# Nanobody design against ribosome hibernation promoting factor

The target is ribosome hibernation promoting factor, from bacteria (possibly one domain of it): MVQSRVVNLNITFRNTESTEAIKTYAQEKISNCLKKYIHHDVEVYLVLLIEKNRHIADISFHVDGADFTCKEESENLYASIDKLVSALGNQMRKHKEKLTSHHAQR

The starting binder is a nanobody, numbered sequentially along the chain: QVQLVESGGGVVQAGGSLRLSCAASGSTDNIQAMAWYRQAPGNVRRLVAAIRTEDDKTNYEDSVRGRFTISRDNAENTVSLQMNSLKPEDTAIYYCNVLRRDDGELRFKNSWGQGTQVTVSS

A model of the two together, with the target as the first chain:
């Protein structure tokens, strides 16, 4: 009752075991990123995949009439999540600027 | 390419019930999740309920929890939303959503239906 959940993160693990550590890391990083821009419930799907030496984080969600997807890979899943969150932040900032209908800064 | 057709919308009195249905056709392999979203007048499209195909795990927006039930039919690639105890604030256009991954799970793909109107009169 204290606080509404804005981000519902669904994590699918492929070719790797899930751990509470990586679930918590992903939930915190992604939720902290998205709640800056989203003020209502959003359904988020994240795939964490290891394929040979590729550690992939791939995300999808829909908000404000737009579909958002992003895929990043790095030397480990934690690093891939970090890159994903950075890329999402950039996408979400650009989206927020369009919704507020402000003119570009000069 | 996935095509989605919604049906079951209409006008109902408060306290009443409706059942929405959405049939998916076309490239329906590798569907990861199915969902219902709604857009009320003057608002953005927002999640109502979602169901994951791998384990049928469901999630509901708080205001509909306990009143709405999402379900799916594996054989027909159909997702349904049973809406009970309807309230005027449930009035919206309801959109079906299907999320799939491409062959080899390289990329997510979203598909949307055309929307079906639900109007709840007091």

Both the structures and the direction of every binding change described here are computed, and no measurement has confirmed them.

## 1. Proline in place of Leu99

Putting proline in place of Leu99 reduces predicted binding relative to the starting design, so the start remains the running best. Leu99 sits in CDR3 and packs against the target's Tyr45. Proline still touches Tyr45, but the interface changes around it. The binder's Arg52 no longer packs on the target's Asn10, and its Arg101 loses both its packing on Val47 and its salt bridge with Asp58. A few contacts appear in exchange, including a salt bridge from the binder's Arg46 to the target's Asp64. A plausible reading is that proline, smaller and more rigid than leucine, fills this spot less well and disturbs the loop.

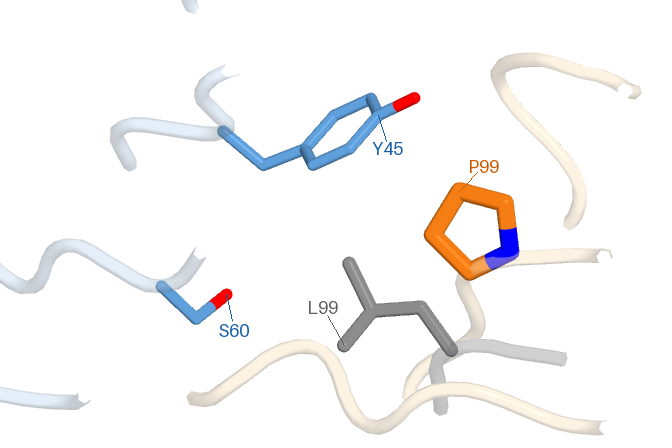
Proline in place of Leu99 on the binder, near the target's Tyr45 and Ser60, with the old side chain in gray, the new one in orange and target residues in blue. Here and below, any dashes link polar atoms that lie close in one sampled model; a bond that most other predictions lack is treated as absent in the text.

## 2. Arginine in place of Phe108

This substitution is predicted to be strongly harmful, and the running best stays as it is. Phe108, in CDR3, has the broadest set of contacts of any binder residue: it packs on the target's Tyr45, Val47, Asp58, Ile59 and Ser60. With arginine there, the prediction no longer settles on a reliable placement of the binder, so the new contacts cannot be read. The likely problem is a long, charged side chain where an aromatic ring had been resting against a largely nonpolar patch.

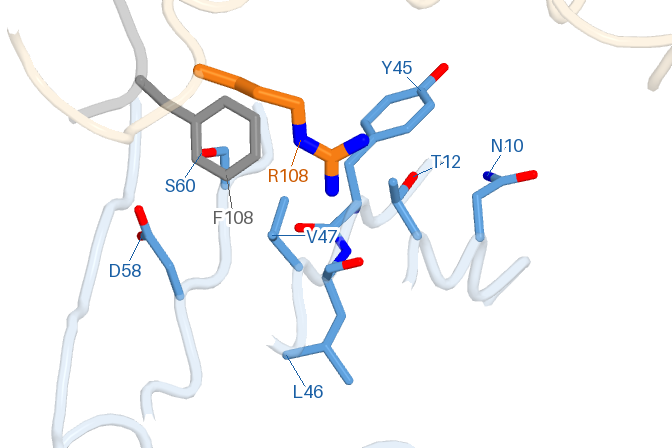
Arginine in place of Phe108 on the binder, with the target's Tyr45, Val47, Asp58 and Ser60 among the residues drawn.

## 3. Glycine in place of Arg101

Glycine in place of Arg101 scores below the running best, which is kept. Arg101 lies in CDR3, where it packs on the target's Val47 and forms a salt bridge with Asp58. Glycine has no side chain to do either, and it makes no lasting contact with the target. The backbone hydrogen bond from the binder's Leu106 to the target's Lys71 also disappears. The simplest inference is that this position needs a side chain to reach the target.

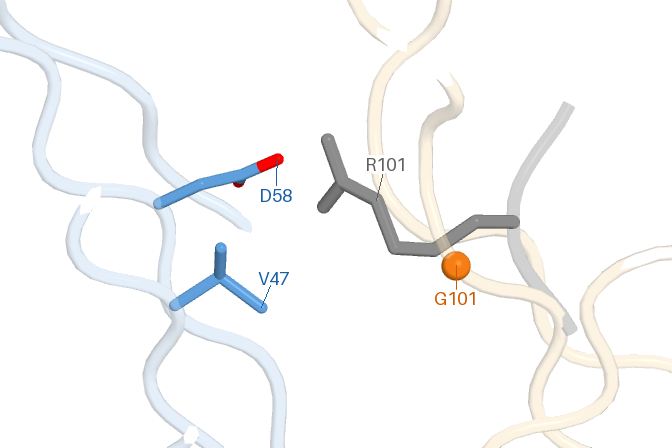
Glycine in place of Arg101 on the binder, near the target's Val47 and Asp58.

## 4. Arginine in place of Ala50

Here the prediction falls far behind the running best, and the substitution is dropped. Ala50 is a small CDR2 residue packed against the target's Glu43. On charge alone, arginine might look attractive beside a glutamate, yet the binder can no longer be placed with confidence, so it is unknown whether the two ever pair. Size offers a likely explanation: arginine is much bulkier than alanine, and this part of the interface may have no room for it.

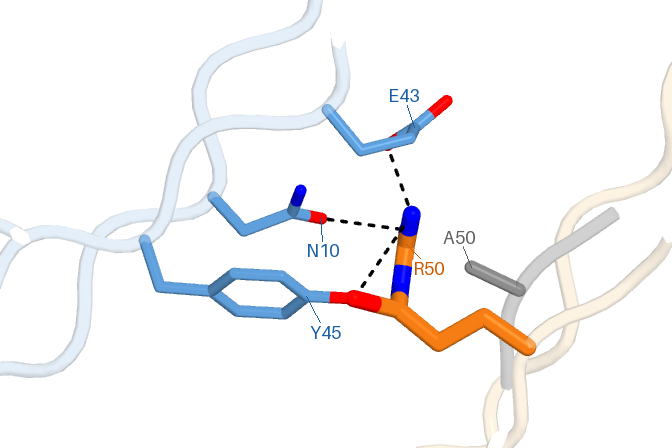
Arginine in place of Ala50 on the binder, near the target's Asn10, Glu43 and Tyr45.

## 5. Tyrosine in place of Phe108

Tyrosine in place of Phe108 comes out far behind in the prediction, so phenylalanine stays. This is a much gentler change than arginine, since it keeps the ring and adds only a hydroxyl group. The new side chain still packs on the target's Tyr45, Val47 and Ser60, but its contacts with Asp58 and Ile59 are gone. The added polar group probably fits poorly where the plain ring sat.

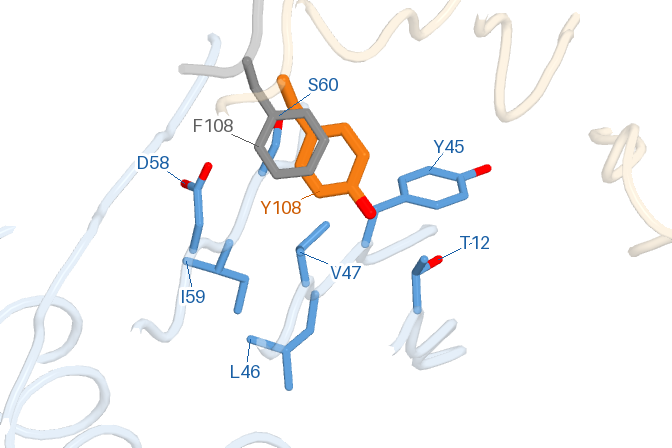
Tyrosine in place of Phe108 on the binder, with the target's Tyr45, Val47, Asp58, Ile59 and Ser60 among the residues drawn.

## 6. Glutamate in place of Leu106

With glutamate in place of Leu106, predicted binding is improved, and this design becomes the running best. Leu106 is a CDR3 residue whose backbone hydrogen bonds to the target's Lys71. That bond survives, and the new side chain adds a salt bridge with the target's Arg54. There are costs: glutamate also lies near the target's Glu51, which carries the same charge, and the binder's Leu47 stops packing on Glu43. The pairing of opposite charges with Arg54 is the likely source of the predicted gain.

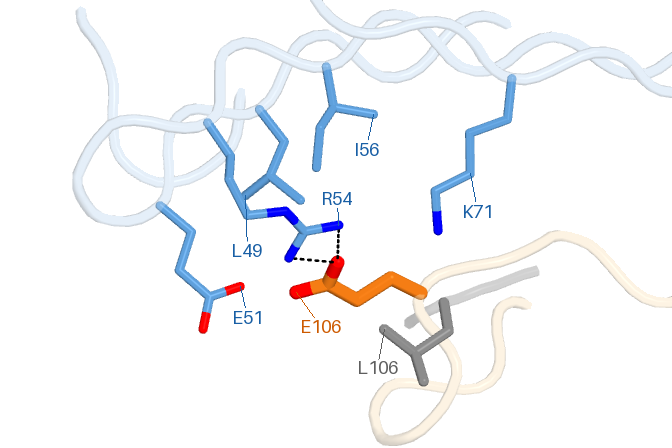
Glutamate in place of Leu106 on the binder, near the target's Leu49, Glu51, Arg54, Ile56 and Lys71.

## 7. Tyrosine in place of Arg101, arginine in place of Gly104

Together these two CDR3 substitutions score above the running best and are carried forward. Arg101 packs on the target's Val47 and Asp58 and forms a salt bridge with Asp58, but it also sits close to Arg14, another positive charge. Tyrosine packs on all three residues and hydrogen bonds to Asp58. Position 104 makes no lasting contact with the target before or after. Elsewhere, the binder's Gln32 and Arg52 gain hydrogen bonds to the target's Thr12 and Asn10. The contacts suggest that an uncharged aromatic ring suits the space beside Arg14, though this design alone cannot separate the two substitutions.

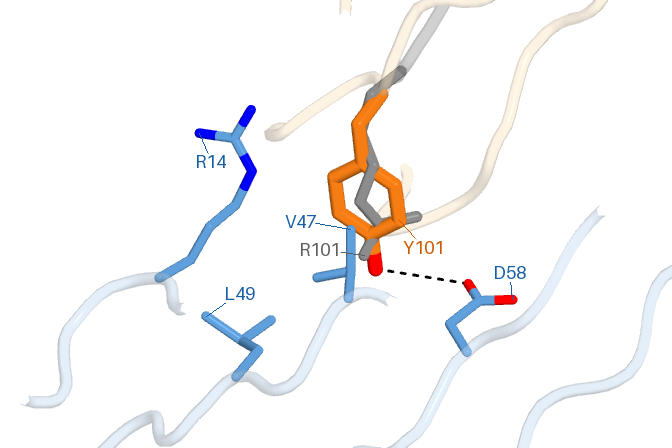
Tyrosine in place of Arg101 on the binder, near the target's Arg14, Val47, Leu49 and Asp58.

## 8. Arginine in place of Glu54, lysine in place of Tyr101

This pair is predicted to be very harmful, and the running best is unchanged. In CDR2, Glu54 makes only slight contact with the target's Thr12, whereas arginine hydrogen bonds to it. In CDR3, lysine keeps the packing on Val47 and forms a salt bridge with Asp58, but it gives up the tyrosine's packing on Arg14. The binder's Gln32 also loses its hydrogen bond to Thr12. A positive charge is probably less welcome than a ring near Arg14, but since the substitutions came together, neither can be blamed with certainty.

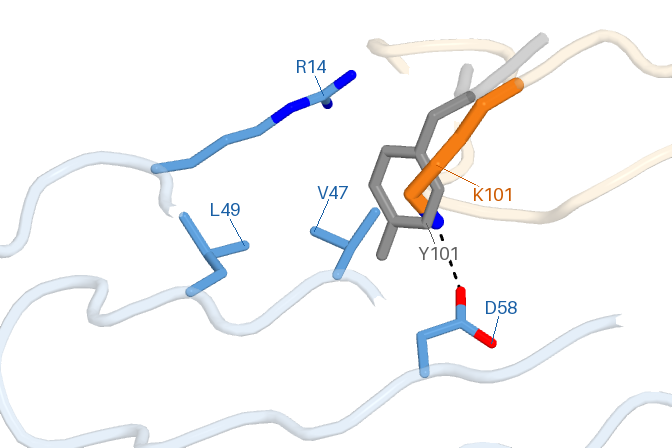
Lysine in place of Tyr101 on the binder, near the target's Arg14, Val47, Leu49 and Asp58.

## 9. Glutamine in place of Asn30, glutamate in place of Tyr101

Predicted binding is again much reduced, and neither substitution is kept. Asn30, in CDR1, hardly meets the target's Arg14, and glutamine makes no lasting contact. Glutamate at position 101 does form a salt bridge with Arg14, but the packing on Val47 and Asp58 and the hydrogen bond to Asp58 are lost. The binder's Asp103 also gives up its own salt bridge with Arg14. One likely difficulty is that glutamate carries the same charge as nearby Asp58, though the pair was not tested separately.

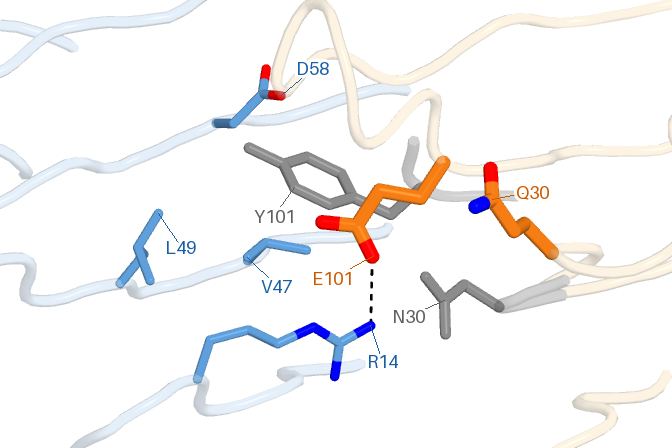
Glutamate in place of Tyr101 and glutamine in place of Asn30 on the binder, near the target's Arg14, Val47, Leu49 and Asp58.

## 10. Leucine in place of Glu106

Leucine in place of Glu106 comes out ahead in the prediction and becomes part of the running best. It restores the residue the starting design had here. Glutamate packs on the target's Leu49, forms a salt bridge with Arg54 and hydrogen bonds through its backbone to Lys71. Leucine gives up the salt bridge but keeps the other two contacts. Glutamate was favored while Arg101 was present, and leucine is favored now that Tyr101 and Arg104 are in place, so the preference seems to depend on the surrounding loop. A nonpolar side chain against Leu49 may now be worth more than the charge pair.

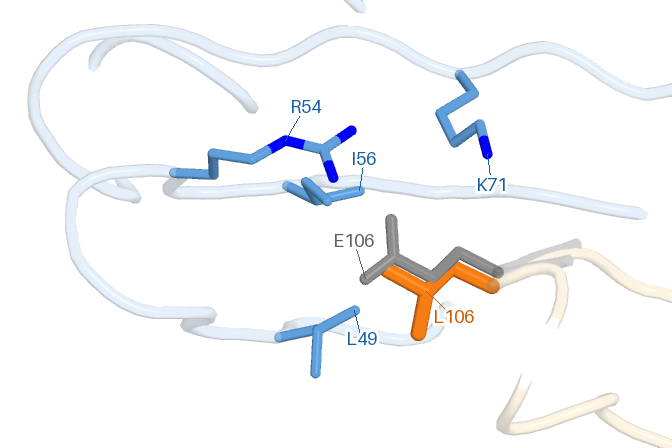
Leucine in place of Glu106 on the binder, near the target's Leu49, Arg54, Ile56 and Lys71.

## 11. Glutamate in place of Arg104

Predicted binding is essentially unchanged, and the running best keeps its arginine. This substitution reverses the charge at position 104 in CDR3, yet neither side chain makes a lasting contact with the target. The lack of contact is probably why the reversal matters so little.

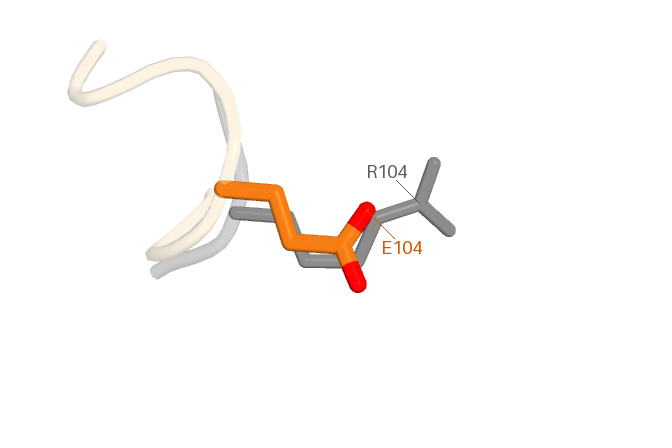
Glutamate in place of Arg104 on the binder, with no target residue close enough to be drawn.

## 12. Serine in place of Tyr101

Serine in place of Tyr101 scores far below the running best and is not carried forward. The tyrosine packs on the target's Arg14, Val47 and Asp58 and hydrogen bonds to Asp58. Serine keeps only one direct link, a hydrogen bond to Arg14. Nearby, the binder's Phe108 gains a backbone hydrogen bond to Asp58, and Asn110 trades its hydrogen bond to Asp67 for one to Ser60. Made alone, this substitution suggests that the bulk of the ring matters here, and that a small polar group cannot replace it.

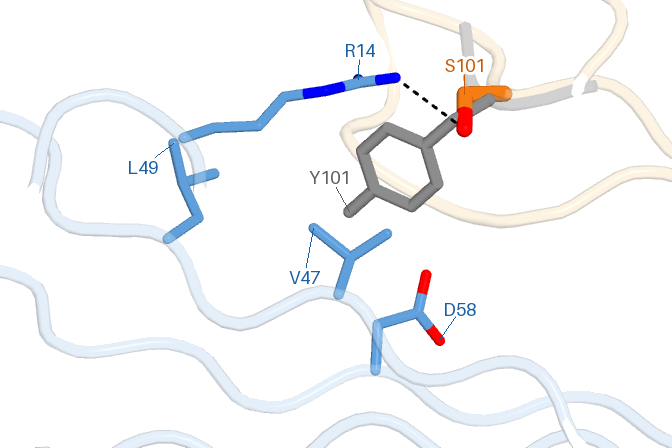
Serine in place of Tyr101 on the binder, near the target's Arg14, Val47, Leu49 and Asp58.

## 13. Lysine in place of Phe108

This design falls far behind the running best in predicted binding, so Phe108 remains. On contacts alone the result is surprising. Lysine touches every target residue the phenylalanine did, adds Leu46, and gains a backbone hydrogen bond to Asp58. Meanwhile, the binder's Tyr101 loses its packing on Asp58 and its hydrogen bond there. A likely reason is that lysine's charge is poorly suited to a patch containing Tyr45, Val47 and Ile59, however many neighbors it reaches.

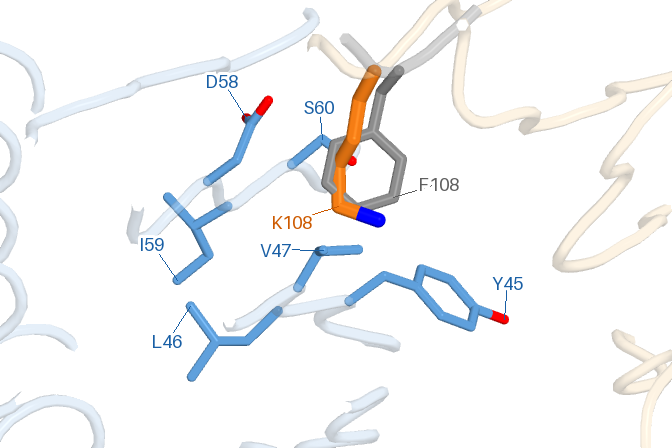
Lysine in place of Phe108 on the binder, near the target's Tyr45, Leu46, Val47, Asp58, Ile59 and Ser60.

## 14. Asparagine in place of Leu106, proline in place of Arg107

The two neighboring CDR3 substitutions are predicted to be harmful together, and the running best stands. Leu106 packs on the target's Leu49 and hydrogen bonds to Lys71 through its backbone, while asparagine makes no steady contact. Arg107 only grazes Asp58 and Lys71, and proline does little more than graze Asp58. Contacts from the binder's Leu47, Arg52 and Asn59 are lost as well. Losing the nonpolar side chain at 106 may contribute, but the proline's share cannot be separated out.

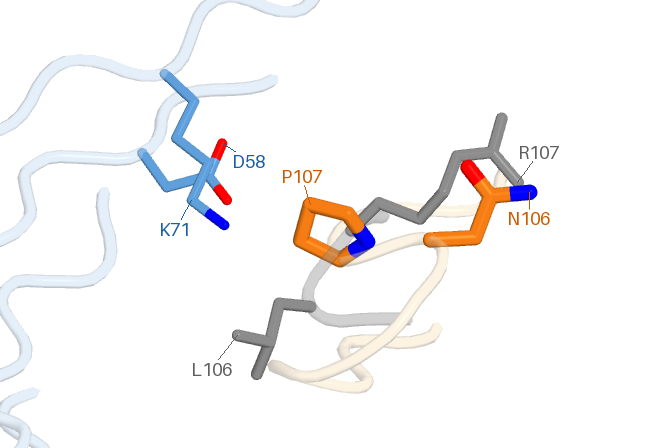
Asparagine in place of Leu106 and proline in place of Arg107, with the old binder laid onto the new pose, near the target's Asp58 and Lys71.

## 15. Glycine in place of Tyr101, asparagine in place of Leu106

Predicted binding is greatly reduced by this pair, and both substitutions are dropped. Glycine at 101 leaves no steady contact where tyrosine had met Arg14, Val47 and Asp58. Asparagine at 106 brushes several target residues, among them Leu49 and Arg54, without settling on any. New contacts form elsewhere, including a salt bridge from the binder's Asp62 to the target's Arg5, but they do not rescue the prediction. The absence of the tyrosine side chain probably accounts for part of the loss, though how much is unclear.

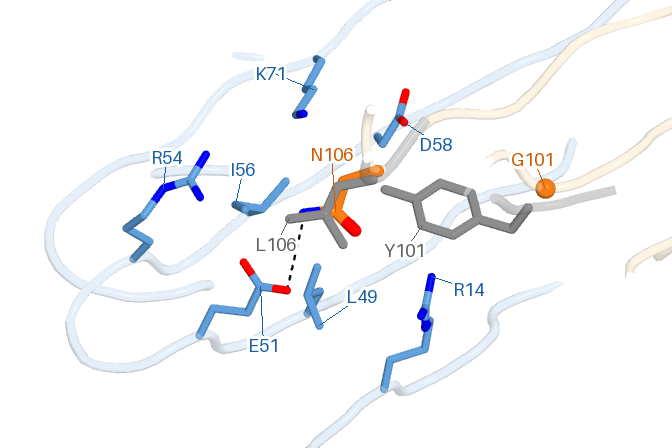
Asparagine in place of Leu106 and glycine in place of Tyr101 on the binder, with the target's Arg14, Leu49, Arg54, Asp58 and Lys71 among the residues drawn.

## 16. Phenylalanine in place of Leu99

Phenylalanine in place of Leu99 scores below the running best, which is left as it was. Leu99 packs on the target's Tyr45 and Ser60. Phenylalanine keeps both contacts and adds Phe61, so the contacts themselves do not explain the lower prediction. The larger ring may simply be a tighter fit than leucine in this spot.

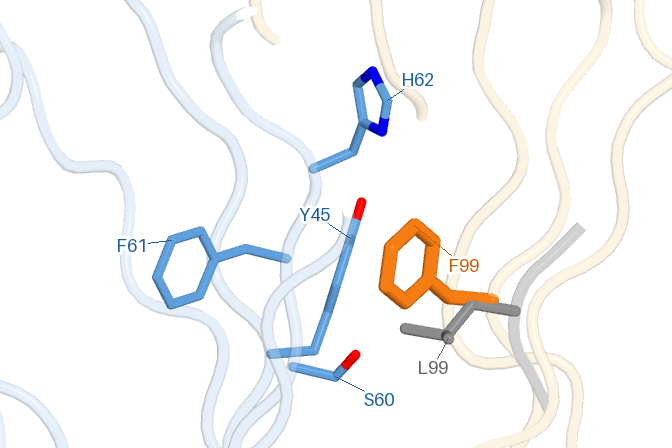
Phenylalanine in place of Leu99 on the binder, near the target's Tyr45, Ser60, Phe61 and His62.

## The overall best

The best design is the one reached with leucine restored at position 106. It differs from the start only by tyrosine in place of Arg101 and arginine in place of Gly104, and its predicted binding is far better than the start's.

The final sequence is: QVQLVESGGGVVQAGGSLRLSCAASGSTDNIQAMAWYRQAPGNVRRLVAAIRTEDDKTNYEDSVRGRFTISRDNAENTVSLQMNSLKPEDTAIYYCNVLRYDDRELRFKNSWGQGTQVTVSS

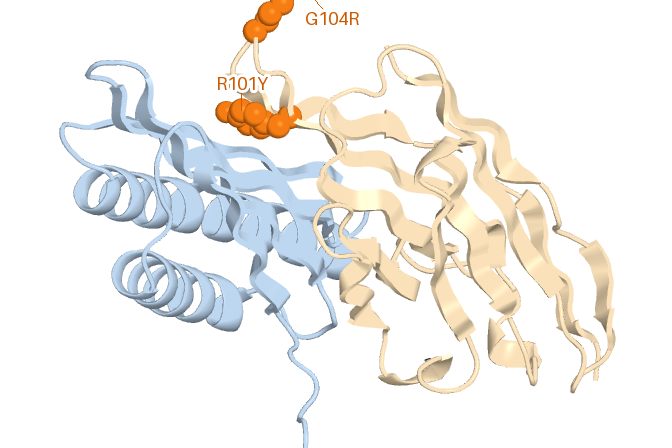
The whole final complex, with the target in pale blue, the binder in pale orange, and the side chains that differ from the start as orange spheres.

## What this target wants from a binder

The predictions favor a CDR3 that meets the target mainly through well-fitted, uncharged side chains. Position 108 is the clearest case. Phenylalanine rests on the target's Tyr45, Val47, Asp58, Ile59 and Ser60, and arginine, lysine and even tyrosine are all predicted to be much worse. Touching the same residues is not enough, as lysine shows.

Position 101 favors tyrosine, which can pack between the target's Arg14, Val47 and Asp58 while hydrogen bonding to Asp58. Serine, tested alone, is far worse. Lysine, glutamate and glycine also fall far behind tyrosine, but each arrived with a second substitution, so those results are weaker evidence.

At position 99, leucine is preferred to both proline and phenylalanine, which points to a medium-sized nonpolar side chain against Tyr45. Position 106 depends on its surroundings: glutamate helps beside Arg101, while leucine is better in the final loop. Asparagine appears only in losing pairs, so the case against it is suggestive.

In CDR2, position 50 is best kept small beside the target's Glu43, since arginine there is predicted to be very harmful. Position 104 makes no lasting contact and tolerates either charge, so it offers freedom but little direct leverage on binding.

Overall, the predictions advise against placing charge at 108, bulk at 50, or very small side chains at 101. They also suggest judging a substitution by how its size and polarity suit the site, because a new hydrogen bond or salt bridge often fails to repay the packing lost.